User: The target is a bacterial protein with a putative thiamin/hydroxymethyl pyrimidine-binding YkoF domain: MSIITAQVSLYPLRQESIGPTIREAVRVFRRRGLNTRVGEMSTLVWGEEQAIFGALQEAFHQAAERGDTVMTVVLSNACPAPGHGSDPAPPGATK

The starting minibinder has 63 residues: SKEEEEYDKRILRLFKQHVKELKSILKSPDDVKEALRGAIEFIPDRLKPKTIRELEKIVEEVQ

Predicted structure:
Amino acid sequence: MSIITAQVSLYPLRQESIGPTIREAVRVFRRRGLNTRVGEMSTLVWGEEQAIFGALQEAFHQAAERGDTVMTVVLSNACPAPGHGSDPAPPGATK
Amino acid sequence: SKEEEEYDKRILRLFKQHVKELKSILKSPDDVKEALRGAIEFIPDRLKPKTIRELEKIVEEVQ
Repeated sequence: MSIITAQVSLYPLRQESIGPTIREAVRVFRRRGLNTRVGEMSTLVWGEEQAIFGALQEAFHQAAERGDTVMTVVLSNACPAPGHGSDPAPPGATK
Repeated sequence: SKEEEEYDKRILRLFKQHVKELKSILKSPDDVKEALRGAIEFIPDRLKPKTIRELEKIVEEVQ
């Protein structure tokens, strides 16, 4: 089993709007086939371990090219799939 | 509604956790404040005005 979950927050600095930078990171996750759930202060991402780390590296690199940024990540293999089966997280499990 | 009250309380709790994380990484209080102001603008525009003022007060009190 190599499915893991990451909770990711991105805080770009000295940018007039952070929305585009955050949306680009989510697009990286989704383009790489990862399951994502965008929350108010973080994005939950889960999938195959190597894909997760590759996506985190790409997302951070793209954000860092725009300027200084902080990315916080919490990783776990203890509850790798928030939802039942292959669905997104069930109601109460992630909200 | 009660659901709106719980939403605002959850946002406040999460925001305070993120303040601690950012302060542990960023050495400049101004950088911490800037990051937090950006985060406030990203939150959906359905928070009560009182809650928005509480978030802004938390940011102003960052040292």

Where do they meet?

Advisor: Binder helix 1 lies against target Glu40 and Met41 in a loop, and target Tyr11 and Val70 on strands. Helix 2 also reaches target Tyr11, along with target Leu13 and Arg14 in a loop and target Ile22 in a helix. The structures are computed, so every binding effect here is a prediction, not a measurement.

User: With the starting binder as the current lead, what does Phe15Leu + Leu26Pro + Glu34Gly + Gly38Val do to engagement?

Advisor: It probably weakens it greatly. Binder Glu34 gives up its salt bridge and backbone hydrogen bond to target Arg14, and the side chains meeting target Met41 and Val70 change too. No reliable pose emerges, so the new contacts are unknown.

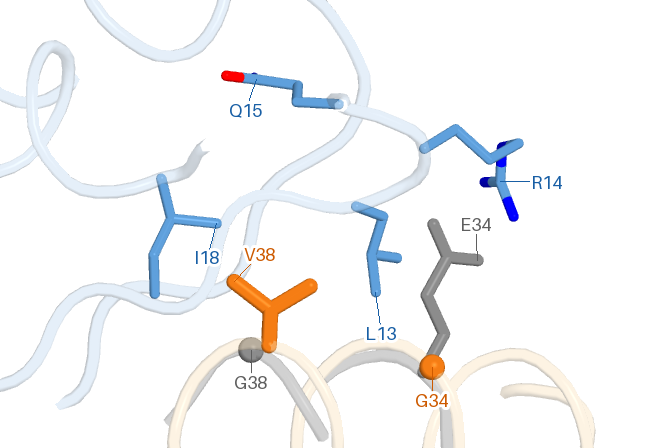
Glu34Gly + Gly38Val overlaid on the earlier pose near target Leu13, Arg14 and Ile18, with old side chains gray, new ones orange and target residues blue. Throughout, dashed lines are the polar contacts of just the one model drawn; only those that persist from model to model count as bonds in the text.

User: Would Tyr7Val + Leu22Arg + Ala35Gly bind better or worse?

Advisor: Far worse, by prediction, with no settled placement. Valine cannot keep binder Tyr7's hydrogen bond to target Glu40, and arginine brings charge where binder Leu22 rests against target Tyr11 and Val70, plausibly a poor match.

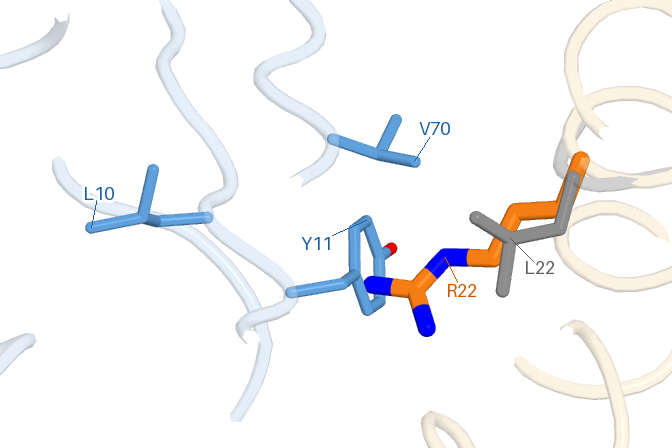
Leu22Arg overlaid on the earlier pose near target Tyr11 and Val70.

User: Is Glu4Gln + Phe42Gln + Ile43Leu + Lys57Arg preferable to the current lead?

Advisor: Yes, it is predicted to bind far better and becomes the current lead. In helix 2, binder Phe42 meets target Ile22, whereas Gln42 also reaches target Ile18. In the following loop, binder Ile43 only grazes target Glu40, while Leu43 settles against target Glu40 and Met41. Binder positions 4 and 57 make no lasting contact, so a better fit at 42 and 43 is the likely explanation, though neither replacement is isolated.

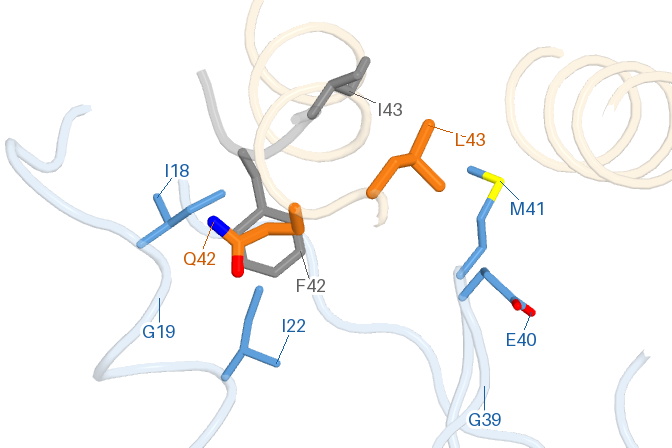
Phe42Gln + Ile43Leu beside target Ile18, Ile22, Glu40 and Met41.

User: Predict the effect of His18Phe + Gln42Glu + Arg46Asp.

Advisor: Probably much weaker engagement, without a dependable pose. Binder His18 in helix 1 hydrogen-bonds to target Tyr11, which phenylalanine cannot do. Binder Glu42 would also put a charge beside the nonpolar target Ile18 and Ile22.

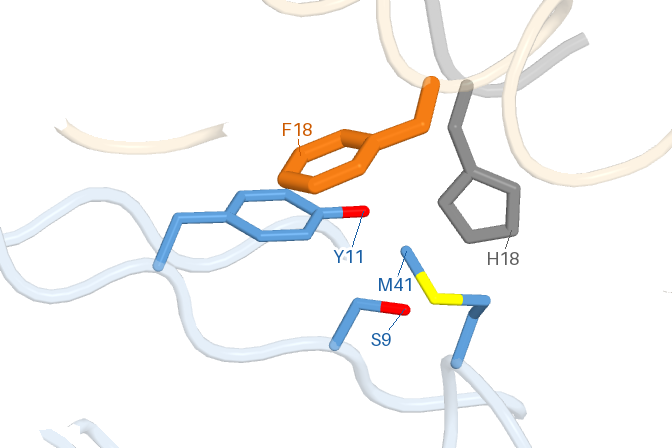
His18Phe beside target Ser9, Tyr11 and Met41.

User: Does Ser1Arg + Asp31Tyr + Glu34Ile + Pro44Phe bind better or worse?

Advisor: Far worse in the prediction, and its placement is uncertain. Binder Asp31 and Glu34 in helix 2 both form salt bridges with target Arg14, and neither replacement carries the charge to do so.

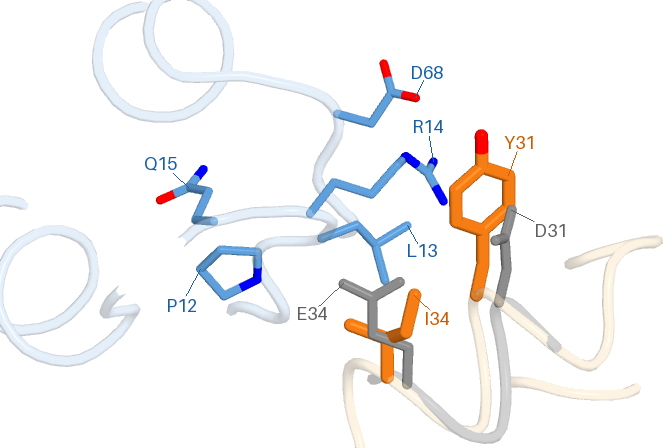
Asp31Tyr + Glu34Ile overlaid on the earlier pose near target Leu13 and Arg14.

User: Would Leu26Met + Glu34Gln + Ala35Pro be preferred?

Advisor: No, the current lead is expected to bind far better. Glutamine removes a charge facing target Arg14, and proline may distort helix 2 where binder Ala35 meets target Tyr11. There is no trustworthy pose to confirm either idea.

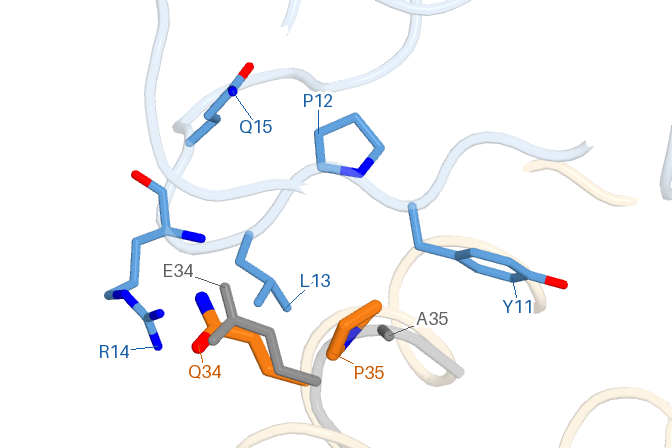
Glu34Gln + Ala35Pro overlaid on the earlier pose near target Tyr11, Leu13 and Arg14.

User: What follows from Tyr7Phe + Leu22Phe + Arg46Leu?

Advisor: Probably much weaker engagement, with the pose unresolved. Binder Tyr7 loses the hydroxyl that can bond to target Glu40. Binder position 22 stays hydrophobic, but a rigid ring may fit poorly against target Tyr11 and Val70.

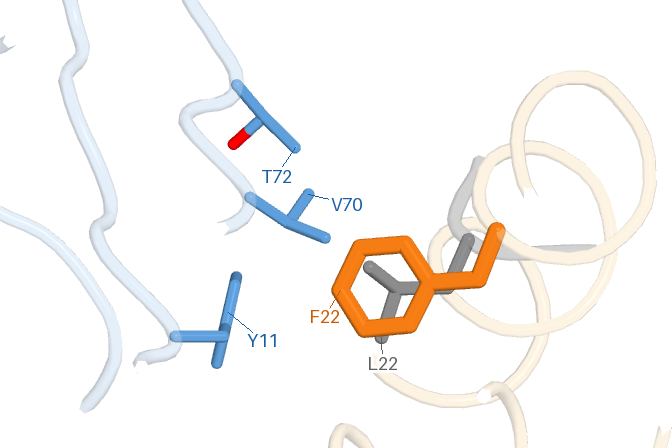
Leu22Phe beside target Tyr11, Val70 and Thr72.

User: Is Gln42Met + Lys48Ser + Pro49Glu better or worse?

Advisor: Better in predicted binding, and it becomes the current lead. Binder Met42 keeps glutamine's contacts with target Ile18 and Ile22 and adds target Gly19. A flexible, nonpolar chain plausibly suits that helical surface. Binder positions 48 and 49 have no stable contact before or after, though they could contribute indirectly.

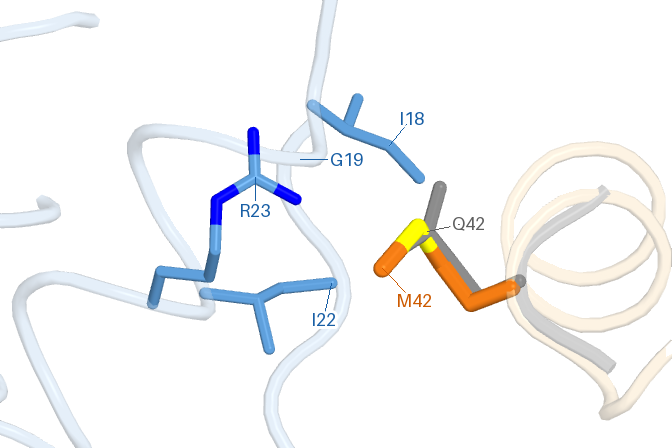
Gln42Met beside target Ile18, Gly19 and Ile22.

User: Would Glu21Trp + Leu22Lys + Leu26Val + Glu34Met be favored?

Advisor: No, modeled binding is far better for the current lead. Lysine puts charge at the binder's hydrophobic contact with target Tyr11 and Val70, while methionine forfeits a salt bridge to target Arg14. Either could explain why this design finds no clear pose.

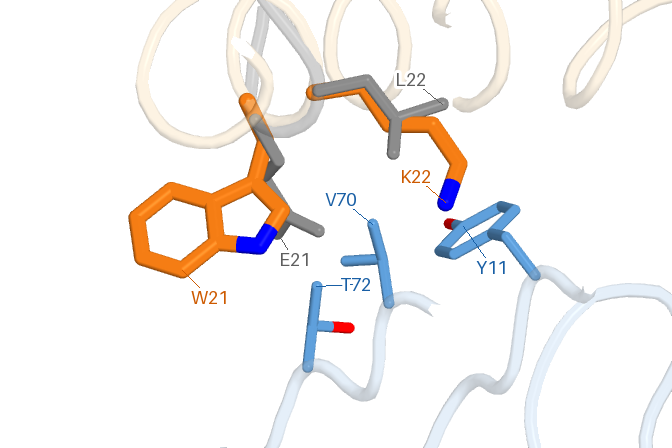
Glu21Trp + Leu22Lys overlaid on the earlier pose near target Tyr11, Val70 and Thr72.

User: How does Ala39Val + Met42Gln + Arg46Lys affect engagement?

Advisor: It probably weakens it. Returning binder position 42 to glutamine loses target Gly19. Binder Val39 presses on target Tyr11 and Met41, which alanine only brushes, binder Tyr7 gains a hydrogen bond to target Glu40, and binder Leu14 gains packing against target Met41. Added contacts thus need not help. The result fits a preference for binder Met42 without proving it.

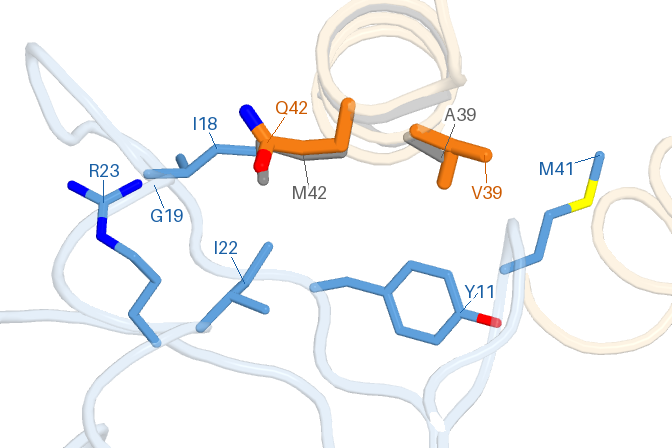
Ala39Val + Met42Gln beside target Tyr11, Ile18, Gly19, Ile22 and Met41.

User: Would Gly38Thr + Glu41Asp + Leu43Phe bind better or worse?

Advisor: Far worse, as modeled. Binder Gly38 and Glu41 only skim target Ile18, and binder Leu43 lies against target Glu40. Extra bulk at 38 or 43 might crowd the interface, but without a credible pose the cause stays open.

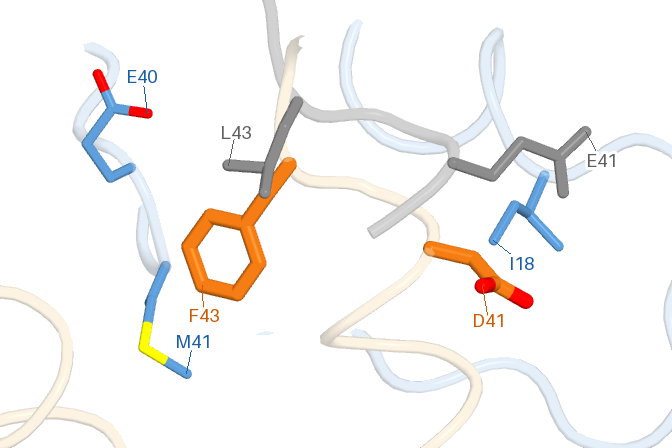
Glu41Asp + Leu43Phe beside target Ile18, Glu40 and Met41.

User: Is Glu6Asp + Glu21Ala + Leu26Ile + Leu43Met preferable?

Advisor: No, predicted binding is about the same, so the current lead stays. Binder Met43 trades target Glu40 for target Met41, and binder Ile26 keeps target Val70 but loses target Leu13. Binder Ala21 drops faint contacts with target Tyr11 and Thr72. Elsewhere, binder Leu22 leaves target Val70, while binder Tyr7 gains a hydrogen bond to target Glu40. These shifts may offset one another.

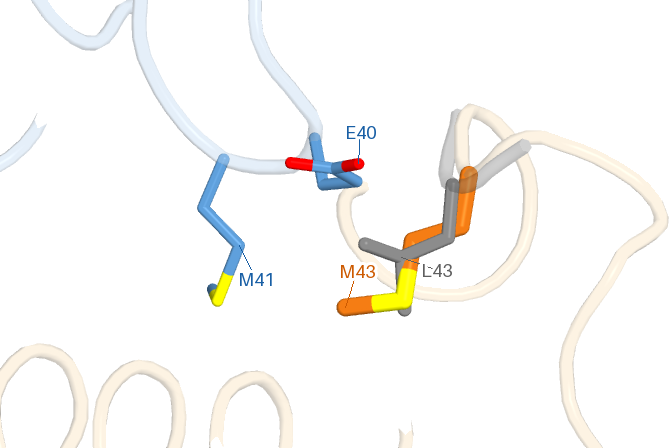
Leu43Met near target Glu40 and Met41, with the old binder overlaid on the new pose.

User: Predict the consequence of Ile11Tyr + Phe15Tyr + Met42Leu.

Advisor: Probably much weaker engagement, with no firm placement. Binder Ile11 and Phe15 sit against target Glu40 and Met41 respectively, where larger, more polar tyrosines may not fit. Branched leucine may also follow the target helix less well than methionine.

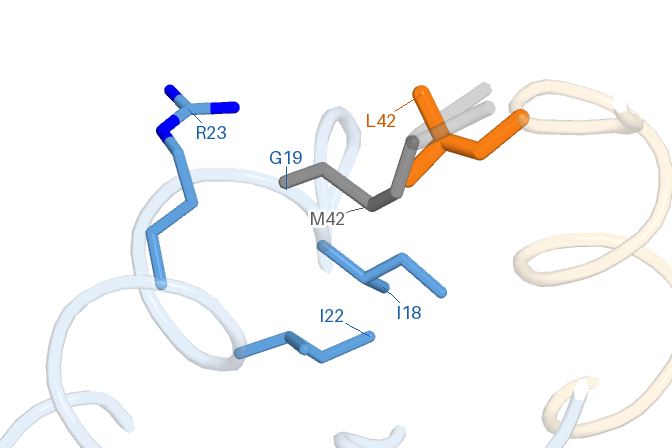
Met42Leu beside target Ile18, Gly19 and Ile22.

User: Is Glu6Gln + Phe15Leu + His18Phe + Leu22Ala better or worse?

Advisor: Far worse in predicted binding. Helix 1 loses its hydrogen bond to target Tyr11, and the side chains at binder positions 15 and 22 shrink. That could leave target Met41 and Val70 poorly covered, although the new pose is unreliable.

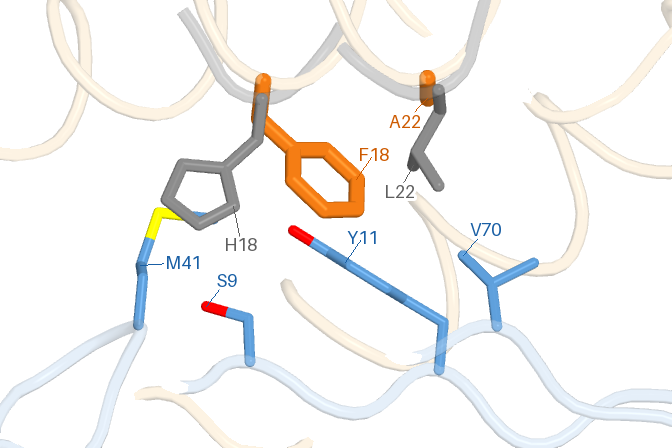
His18Phe + Leu22Ala overlaid on the earlier pose near target Tyr11, Met41 and Val70.

User: Would Arg10Tyr + Leu26Trp + Glu34Asn + Glu41Tyr be preferred?

Advisor: No, the current lead is predicted to bind far better. The salt bridges from binder Arg10 to target Glu40 and binder Glu34 to target Arg14 cannot form. Tryptophan may also be too large beside target Leu13 and Val70, though its placement is unclear.

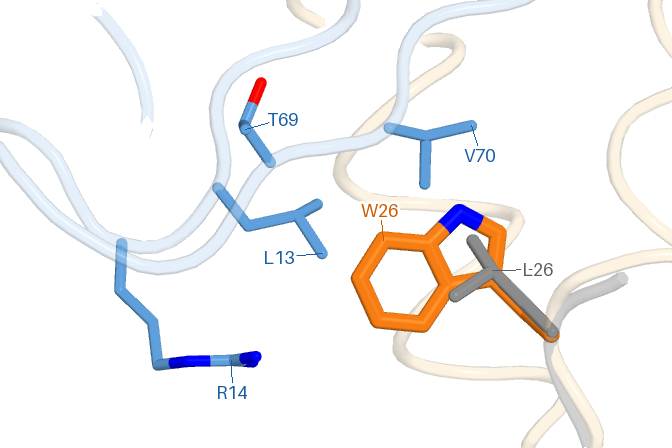
Leu26Trp overlaid on the earlier pose near target Leu13 and Val70.

User: What does Leu22Gln + Ala35Arg + Leu43Val do to engagement?

Advisor: It probably weakens it sharply, leaving no convincing pose. Binder Ala35 sits against target Tyr11, perhaps with little room for arginine, and glutamine makes the neighboring hydrophobic contact polar.

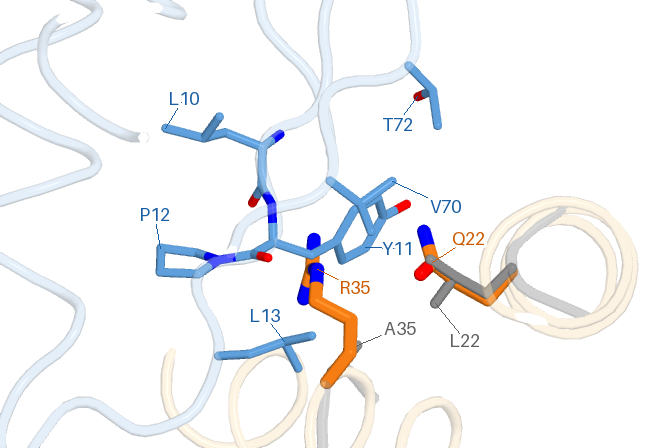
Leu22Gln + Ala35Arg overlaid on the earlier pose near target Tyr11, Leu13 and Val70.

User: Does Leu14Val + Leu22Gln + Glu34Asp + Ala35Pro bind better or worse?

Advisor: Far worse, by prediction, with its position in doubt. Binder Gln22 offers a polar group to target Tyr11 and Val70. Aspartate keeps its predecessor's charge but may fall short of target Arg14, and proline may disrupt helix 2.

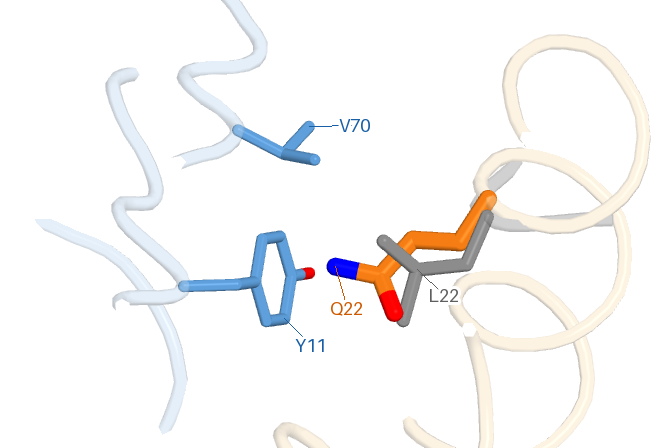
Leu22Gln overlaid on the earlier pose near target Tyr11 and Val70.

User: Which design is best overall?

Advisor: The one carrying Glu4Gln + Phe42Met + Ile43Leu + Lys48Ser + Pro49Glu + Lys57Arg, which has a confidently modeled interface and is predicted to bind far better than the start: SKEQEEYDKRILRLFKQHVKELKSILKSPDDVKEALRGAIEMLPDRLSEKTIRELERIVEEVQ

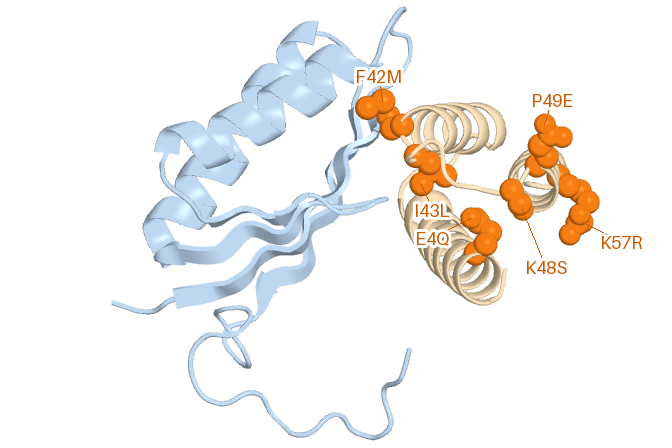
The final complex, with the target pale blue, the binder pale orange and side chains that differ from the start as orange spheres.

User: What does this target want from a binder?

Advisor: The predictions favor a largely hydrophobic center flanked by salt bridges. Binder Phe15, Leu22, Leu26 and the small Ala35 cover target Met41, Tyr11, Val70 and Leu13, while binder His18 hydrogen-bonds to target Tyr11. On one side, acidic binder Asp31 and Glu34 pair with target Arg14. On the other, basic binder Arg10 pairs with target Glu40, which is surrounded by binder Tyr7, Ile11, Leu43 and Pro44.

They also favor flexible, nonpolar binder Met42 against target Ile18, Gly19 and Ile22, and appear to tolerate binder Ile26 and Met43. They disfavor designs that remove the salt bridges or binder His18, change the size or polarity of binder Leu22, or put proline or bulk at binder position 35. Because the replacements come in groups, each single-position preference remains an inference.